Mutating a nanobody against a Bacteroidaceae TIR domain

The starting design was a nanobody (VHH) that rested all three CDR loops on a largely helical face of a TIR domain-containing protein from Bacteroidaceae. Every structure and binding outcome described here came from computational prediction, not from measurement.

Target sequence: MNIFVSYTTKDSEVTLHRLNEISIKLRQIGYVYIDIIHNNSQDKQKRVFEELDNSDVIILIISNNVYNSKWVIKEIERAYKQFTPIVPFTINEIINSKTETLYIKIHSLSEKYKQINHVLSIE

Starting design: QVQLVESGGGLVQPGGSLRLSCAASRSILYPITMGWYRQAPGKERESVASHLLGVITKYADSVKGRFTISRDNAKNTVYLQMNSLKPEDTAVYYCTTLSWTSDGPSWGQGTQVTVSS

This is the structural model for those sequences.
């Protein structure tokens, strides 16, 4: 499972340290891309979109300013157009969950997201 | 469970404007959807405007260019600005949200909008 993590550092709780903890936890269940940790490419925007386009799920880190990030907005819009599930978690929900529980919840929320796509189709 | 209260409905002449408000009883952290539905007498409830994840906006074709959905997170409030109103916009307007933590959508009680001469 290829996991793309979408987040904003505009919120003080979303630090490199906490994102590293998230990475360690999520690597127990799949391949993980977190831009601030993994992107050392010459063309950073191209790398982000390549990883996003190859992802099976987008994990959106819940924080107060996540919708105020133009970068997060671009990631959400691109994933939506490609029908990639977008599922939300707080930092603590990821870090404090048992690996098996977290895996099951990611799949359950991905299925709920797919149902929402159908509901948002305005006929 | 969040409670939703709509306001701002009323009687308005064709071509007029109204602004609907939907106040949430508590902060909704990252709803799956927030939006407005309407139901006219004898018709089924239909989607009017919605936000997916607070970023992707959808409108019914019949309201595009006339209606605008917006959100004020500090006030836990969603708005529907309705301009160039037509008699066919007459309906009860409902605010709705679907959260990740709920078993289903939450609905407000509705607010009546009547567009008539």
């Amino acid at each position: 499972m290829n996991i793309f993590v979408s987040y904003t550092t505009k919120d003080s709780e979303v630090t490199l340290h906490r994102l590293n903890e998230i990475s360690i936890k999520l690597r127990q269940i799949g391949y993980v891309y977190i831009d601030i940790i993994h992107n050392n490419s010459q063309d950073k925007q191209k790398r982000v979109f390549e990883e996003l386009d190859n992802s099976d799920v987008i994990i959106l880190i819940i924080s107060n300013n996540v919708y105020n990030s133009k970068w997060v907005i671009k990631e959400i819009e691109r994933a939506y157009k490609q029908f990639t599930p977008i599922v939300p978690f707080t930092i603590n929900e990821i870090i404090n969950s048992k690996t098996e529980t977290l895996y099951i919840k990611i799949h359950s929320l991905s299925e709920k997201y797919k149902q929402i796509n159908h509901v948002l189709s305005i006929e | 469970q969040v409670q939703l209260v709509e306001s701002g409905g009323g009687l308005v002449q064709p071509g007029g404007s109204l602004r609907l408000s939907c106040a949430a009883s508590r902060s909704i952290l990252y709803p799956i959807t927030m939006g407005w539905y309407r139901q006219a007498p004898g018709k089924e409830r239909e989607s009017v405007a919605s936000h997916l994840l607070g970023v992707i906006t959808k409108y019914a074709d019949s309201v595009k260019g006339r209606f605008t959905i917006s959100r004020d997170n500090a006030k836990n409030t969603v708005y529907l600005q309705m301009n160039s109103l037509k008699p066919e916009d007459t309906a009860v307007y409902y605010c709705t949200t679907l959260s990740w933590t709920s078993d289903g959508p939450s609905w407000g009680q509705g607010t009546q909008v009547t567009v008539s001469s």

Numbering runs sequentially along each chain, without an antibody scheme. In CDR1, Tyr30 lay against target Ile62, Ile32 against target Lys112 and Ile116, and Thr33 against target Leu120. In CDR2, Leu53 touched target Ile86 and made a backbone hydrogen bond to target Tyr67, while Leu52, Val55, Ile56 and Lys58 lined the target helix bearing Ile73, Ile76, Glu77 and Tyr80. CDR3 placed Leu98 on target Ile116 and Trp100 among target Val87, Pro88, Leu109 and Tyr113. Each variant was made from the best design so far, the parent, and compared with it.

P31I improved the modelled interface and gave a new parent. Neither the proline nor the isoleucine kept a steady contact with the target, so contacts did not explain the gain. Removing proline may have let CDR1 take a more suitable shape.

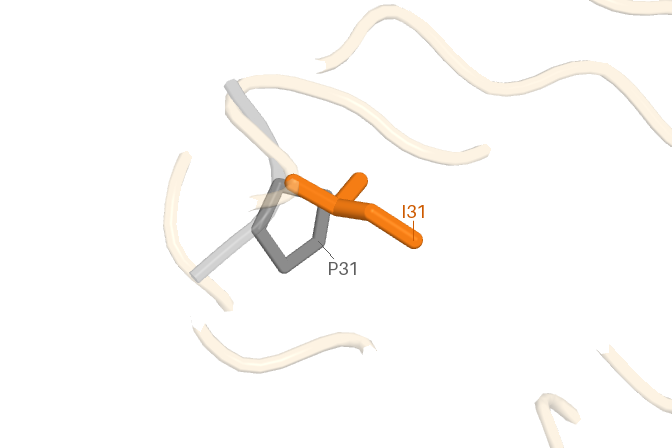
P31I, with no target residue near enough to draw; close-ups show the old side chain in gray, the new in orange and target residues in blue. Dashes in these pictures mark polar contacts in a single prediction; the description keeps to bonds found in a majority of the models.

Y30D/L52I/S99D/P105K was predicted to strengthen binding and became the parent. Position 30 moved from target Ile62 to Pro88. Ile52 kept target Tyr80 but gave up the leucine's contacts with target Tyr113 and Leu120. Asp99 lacked the serine's backbone hydrogen bond to target Lys112, and position 105 stayed clear. Meanwhile binder Leu29 gained a backbone hydrogen bond to target Tyr67, and Ile32 settled onto target Pro88 and Tyr113. This reseating of CDR1 may have helped, though no single mutation could be credited.

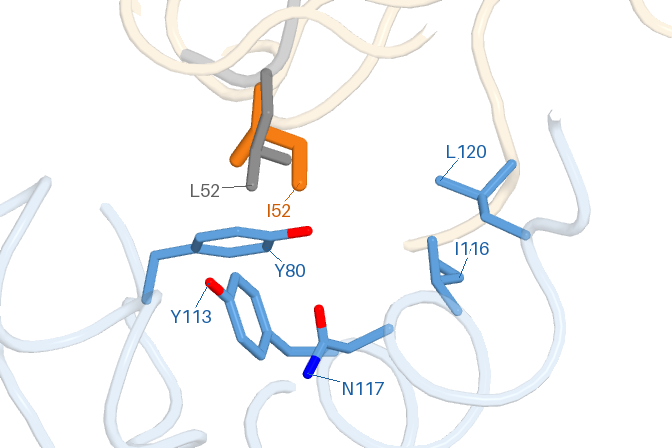
L52I beside target Tyr80, Tyr113, Ile116, Asn117 and Leu120.

With D30S/S50K/V55Q/I56V, predicted affinity fell, and the parent stayed. Ser30 returned to target Ile62, and Lys50 only grazed the target. Val55 had covered target Ile73, Ile76 and Glu77, but Gln55 held only Ile73, and Val56 kept target Tyr80 while losing Glu77. Thinner nonpolar cover over this helix was a plausible cause.

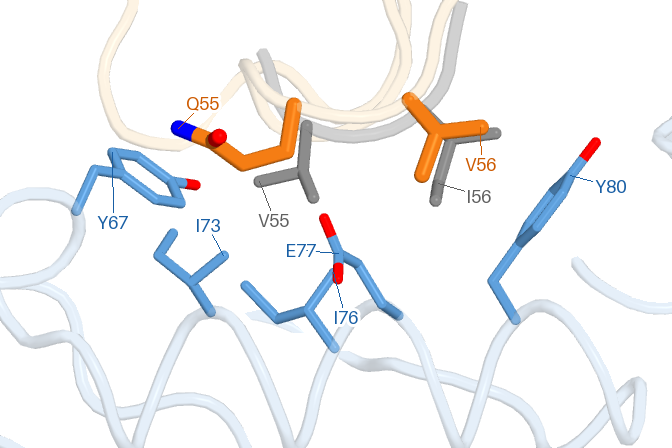
V55Q and I56V with target Tyr67, Ile73, Ile76, Glu77 and Tyr80.

L29I/D99K/W100F was inferior by the score and was dropped. Ile29 preserved the leucine's contacts with target Ile62 and Tyr67, hydrogen bond included. Lys99 lost a marginal touch on target Ile116, and the ring at position 100 moved from target Lys112 and Ile116 to Leu109 and Tyr113. These exchanges offered no clear explanation.

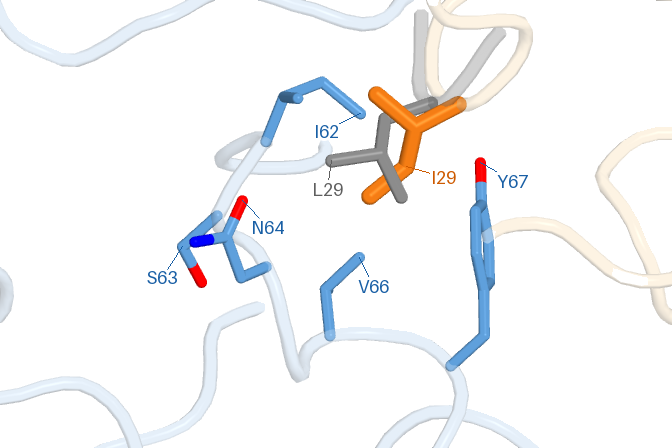
L29I next to target Ile62, Ser63, Asn64, Val66 and Tyr67.

S50M/I56R/Y59H was predicted to destabilize the complex and was not kept. Arg56 retained the isoleucine's packing on target Glu77 and Tyr80 and added a salt bridge to Glu77, while Met50 and His59 lost their predecessors' faint contacts. The pose shifted, taking binder Ile32 from target Pro88 and Tyr113 to Ile116. An exposed salt bridge competes with water, so it may have contributed little.

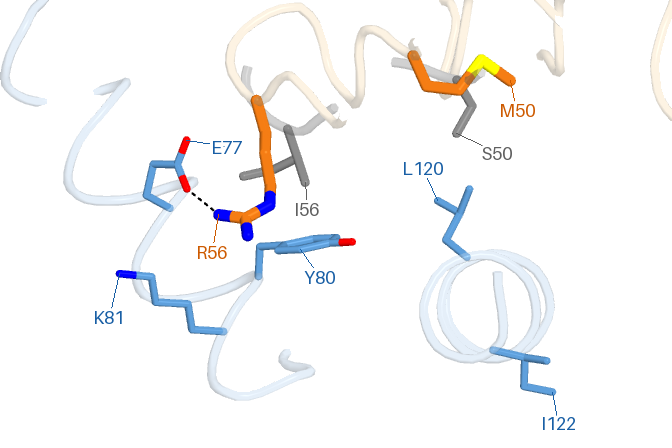
I56R and S50M with target Glu77, Tyr80, Lys81, Leu120 and Ile122.

S50T/I56V/L98R left predicted binding about the same, so the parent was retained. Val56 held both target Glu77 and Tyr80 this time, and Thr50 made no steady contact. Position 98 traded target Leu120 for Ile116 and a salt bridge to target Glu123. The pose shifted, and binder Ile32 again left target Pro88 and Tyr113 while Leu53 left target Leu60. Either the gains offset those losses or the losses alone were not decisive.

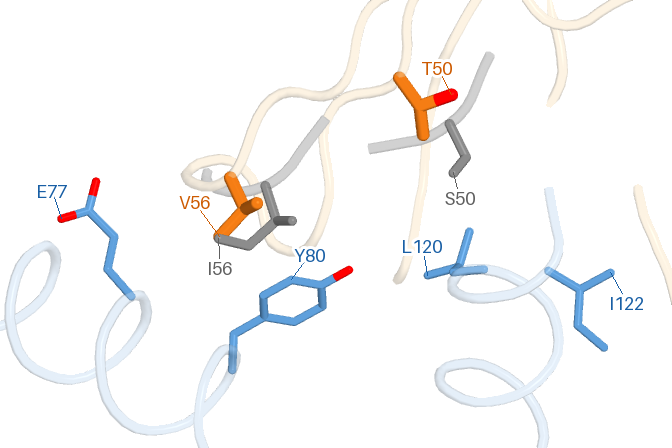
I56V and S50T near target Glu77, Tyr80, Leu120 and Ile122.

The mutations L29N/I32F/V55F made the modelled interface deteriorate sharply and were discarded. Asn29 kept the backbone hydrogen bond but lost the packing on target Ile62 and Tyr67, and Phe32 had no steady contact left. Phe55 spread over target Leu60, Val66, Tyr67, Val72, Ile73 and Ile76, while the pose moved and binder Leu53 came off target Leu60 and Tyr67. The ring may have displaced its neighbor, and its wider reach did not rescue the combination.

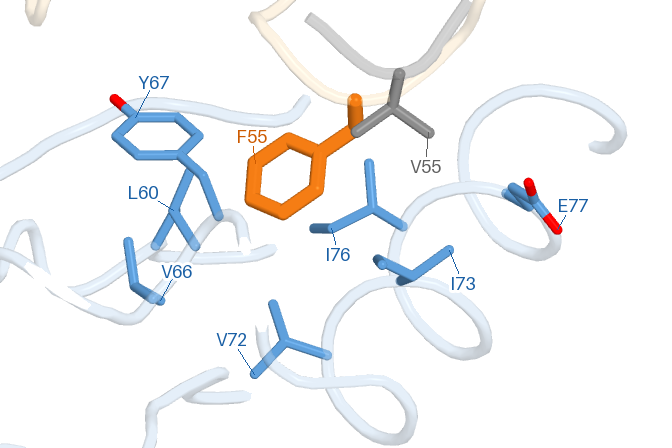
V55F among target Leu60, Val66, Tyr67, Val72, Ile73, Ile76 and Glu77.

L29S alone was predicted to weaken binding greatly, and the parent stood. Serine still made the backbone hydrogen bond to target Tyr67, but no longer packed against that ring or target Ile62. Binder Ile32 also lost target Tyr113. The leucine's nonpolar side chain therefore seemed to supply something the hydrogen bond could not.

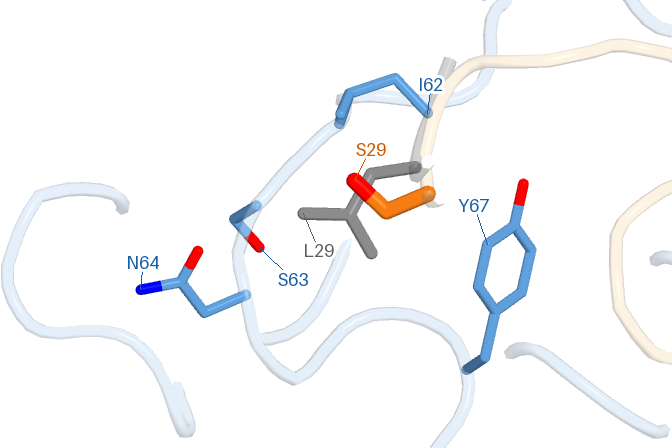
L29S beside target Ile62, Ser63, Asn64 and Tyr67.

T33S/V55I/S102E was superior by the score and took over as parent. Ile55 covered the same target residues as valine, Ile73, Ile76 and Glu77, perhaps more snugly with its extra carbon. Position 33 switched from target Leu120 to Ile116, and position 102 remained out of contact. Binder Ile32 added target Ile116, and Lys58 moved from target Tyr80 to Leu120. The share of each mutation was unresolved.

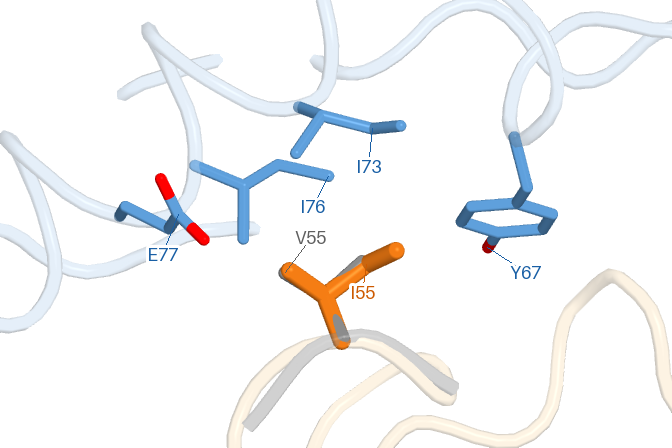
V55I with target Tyr67, Ile73, Ile76 and Glu77.

L29V/K58L/D99R lowered predicted affinity and was set aside. Leu58 extended the lysine's contact with target Leu120 to Tyr80 and Ile122. However, the shorter Val29 lost its hold on target Ile62 and Tyr67, and Arg99 only brushed target Lys112, where Asp99 had made a backbone hydrogen bond in this parent. The pose shifted, and binder Asp30 and Ile32 left target Pro88. Loosening CDR1 may have outweighed the new packing.

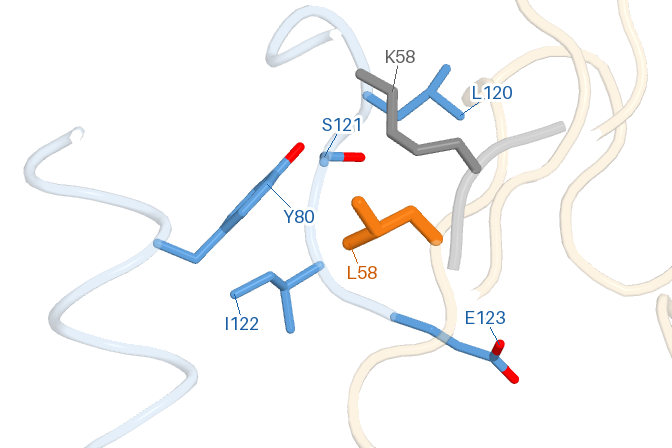
K58L near target Tyr80, Leu120, Ser121, Ile122 and Glu123.

I32L was predicted to destabilize the complex severely, so Ile32 stayed. Leucine kept target Tyr113 and Ile116 but missed Pro88, and binder Ser33, Ser50 and Leu53 lost target Ile116, Leu120 and Leu60, respectively. The two side chains have the same size and similar hydrophobicity, which suggested that isoleucine's branch near the backbone mattered for the fit.

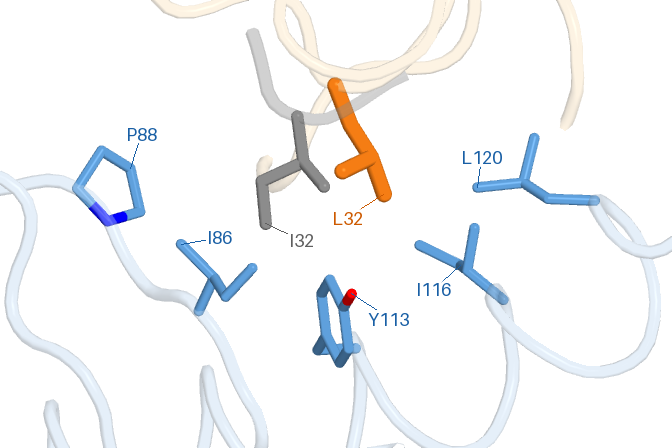
I32L with target Ile86, Pro88, Tyr113, Ile116 and Leu120.

L29F/I52V/L53I/K58Y was far inferior by the score and was abandoned. The model could not place this variant reliably, so no new contacts could be read. The replaced residues had covered much of the site, including target Ile62 and Tyr67 through Leu29, and target Leu60, Tyr67, Ile76 and Ile86 through Leu53.

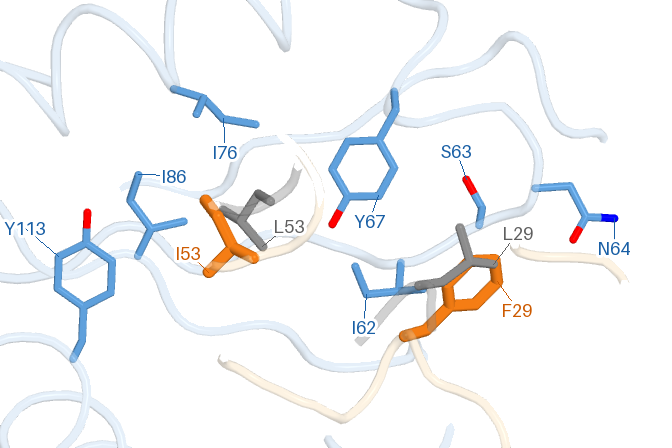
L53I and L29F with target Ile62, Ser63, Asn64, Tyr67, Ile76, Ile86 and Tyr113.

On introducing I55R, predicted affinity fell, leaving the parent in place. Like the earlier glutamine, arginine kept target Ile73 but lost Ile76 and Glu77, and it formed no salt bridge with that glutamate. Binder Leu53 lost target Tyr67, and Asp30 came near the like-charged target Glu93. The patch appeared to suit a compact nonpolar side chain better than a long charged one.

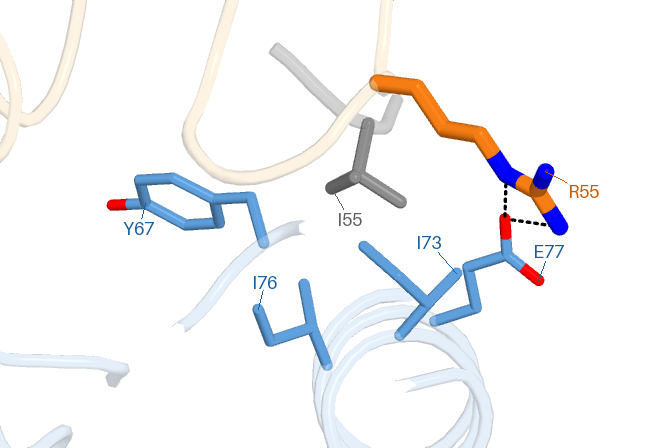
I55R beside target Tyr67, Ile73, Ile76 and Glu77.

D30N/S33K/L53I/L98Q was predicted to weaken binding markedly and went no further. Ile53 kept target Ile76 and reached Tyr113, but surrendered Leu60, Tyr67 and Ile86. Asn30 left target Pro88, Lys33 only skimmed target Ile116 and Leu120, and Gln98 lost target Leu120. Nonpolar packing thinned under all three loops, so the cost could not be pinned on one position.

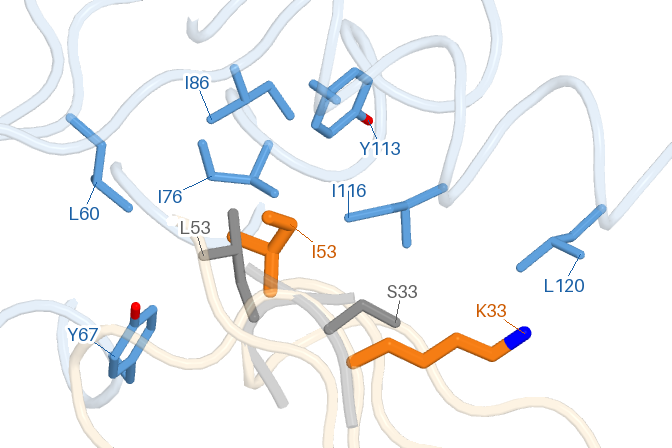
L53I and S33K with target Leu60, Tyr67, Ile76, Ile86, Tyr113, Ile116 and Leu120.

Under D30H/L53V/I55L the modelled interface deteriorated badly, and the parent was kept. His30 exchanged target Pro88 for a hydrogen bond to target Glu93. Val53 retained only target Ile86, while Leu55 gained target Tyr67 and lost Glu77. Valine was probably too short to span the hydrophobic surface that Leu53 had covered, although it was not tested alone.

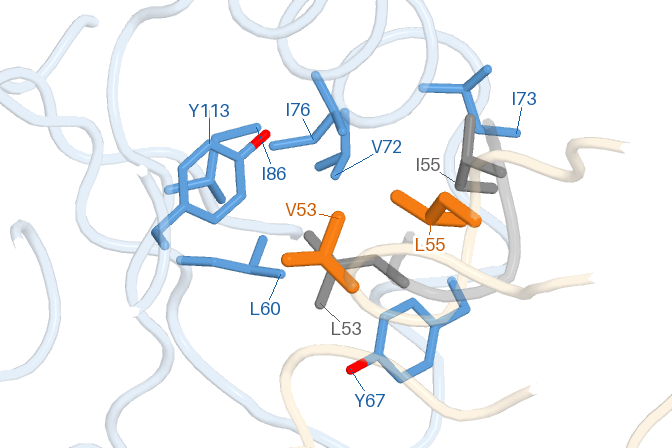
L53V and I55L among target Leu60, Tyr67, Val72, Ile73, Ile76, Ile86 and Tyr113.

I32Q caused a steep fall in predicted affinity and was not adopted. Glutamine still lay against target Tyr113 and Ile116, but both it and binder Asp30 lost target Pro88. A polar amide is a poor partner for these nonpolar surfaces, yet leucine had also fared badly, so shape probably counted as well as polarity.

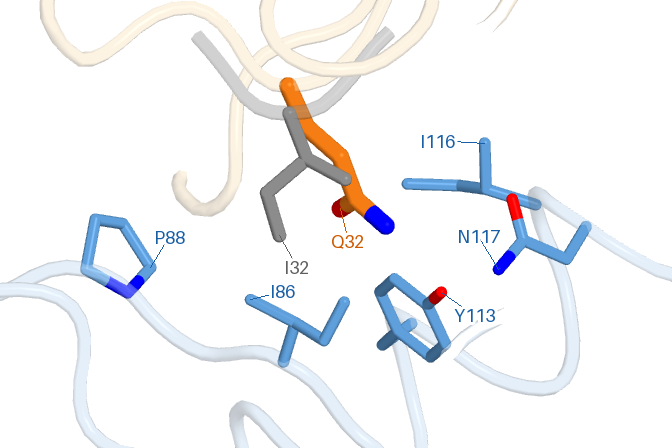
I32Q with target Ile86, Pro88, Tyr113, Ile116 and Asn117.

D30V/I32F/D99E was predicted to destabilize the complex substantially, and the parent remained. Val30 moved from target Pro88 to Ile62. Phe32 kept target Tyr113 and Ile116 and reached Leu120, but also lost Pro88. Glu99 lacked the backbone hydrogen bond to target Lys112. The result agreed with a preference for isoleucine at position 32, without isolating it.

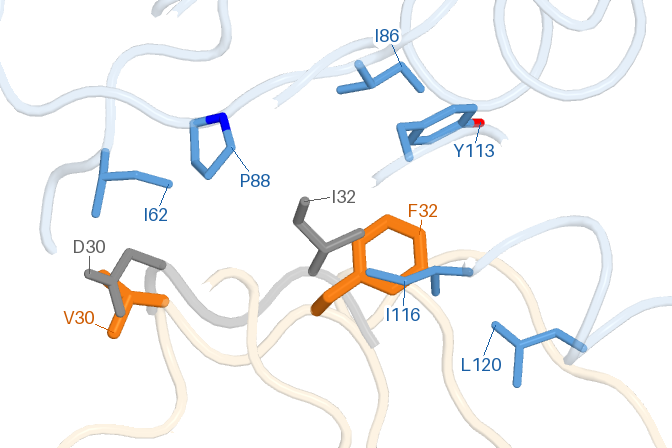
I32F and D30V with target Ile62, Ile86, Pro88, Tyr113, Ile116 and Leu120.

I56A proved much inferior by the score and was discarded. Alanine touched target Tyr80 but no longer reached Glu77, and binder Ser33, Ser50 and Leu53 each lost a contact. Trp100 gained target Val87, Pro88 and Leu109 without making up the deficit. Since valine had been tolerated in one combination, a methyl group was probably just too small here.

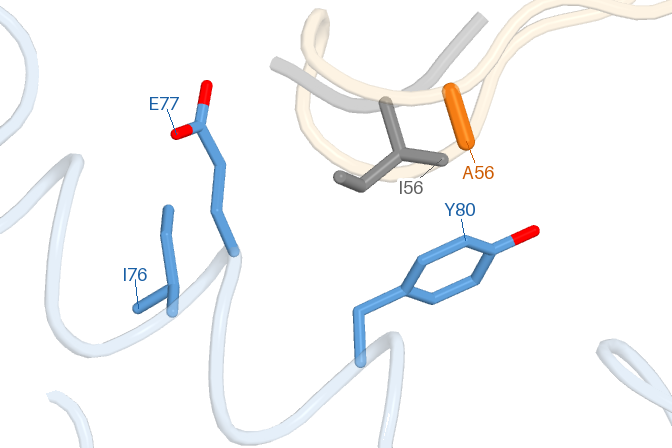
I56A beside target Ile76, Glu77 and Tyr80.

The best design overall was the T33S/V55I/S102E variant, which carried Y30D/P31I/T33S/L52I/V55I/S99D/S102E/P105K relative to the start. It was predicted to bind far more strongly than the starting design, with moderate confidence in its modelled interface.

Final design: QVQLVESGGGLVQPGGSLRLSCAASRSILDIISMGWYRQAPGKERESVASHILGIITKYADSVKGRFTISRDNAKNTVYLQMNSLKPEDTAVYYCTTLDWTEDGKSWGQGTQVTVSS

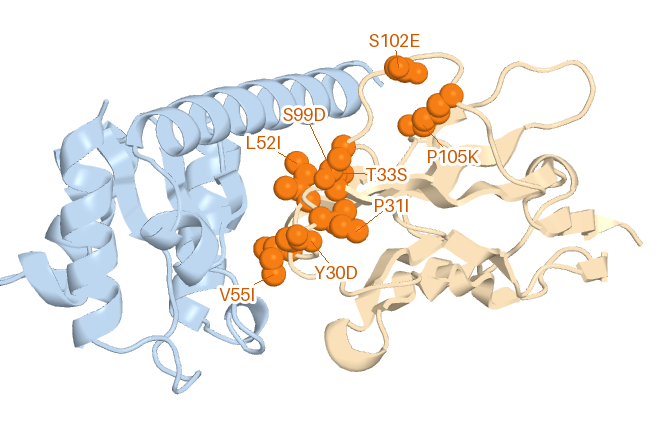
The whole final complex, with the target in pale blue, the binder in pale orange and side chains that differ from the start as orange spheres.

For this target, the predictions favored closely fitted aliphatic side chains in CDR1 and CDR2. Single mutations gave the clearest support to binder Leu29 on target Ile62 and Tyr67, Ile32 on target Pro88, Tyr113 and Ile116, Ile55 on target Ile73, Ile76 and Glu77, and Ile56 on target Glu77 and Tyr80. Binder Leu53, spanning target Leu60, Tyr67, Ile76 and Ile86, also looked central, though it was changed only in combinations. Around this core, binder Ile52 and Leu98 packed on target Leu120, and Asp99 made a backbone hydrogen bond to target Lys112. Isoleucine was preferred to proline at binder position 31, despite making no steady contact.

The predictions argued against small or polar residues at binder position 29, even a leucine swap at 32, a long charged side chain at 55 and alanine at 56. With less certainty, they disfavored isoleucine or valine at 53 and aromatic rings in place of the core aliphatic residues. New salt bridges and broader contacts did not by themselves signal a better design, and the modelled interface did best when the shape of its nonpolar core was preserved.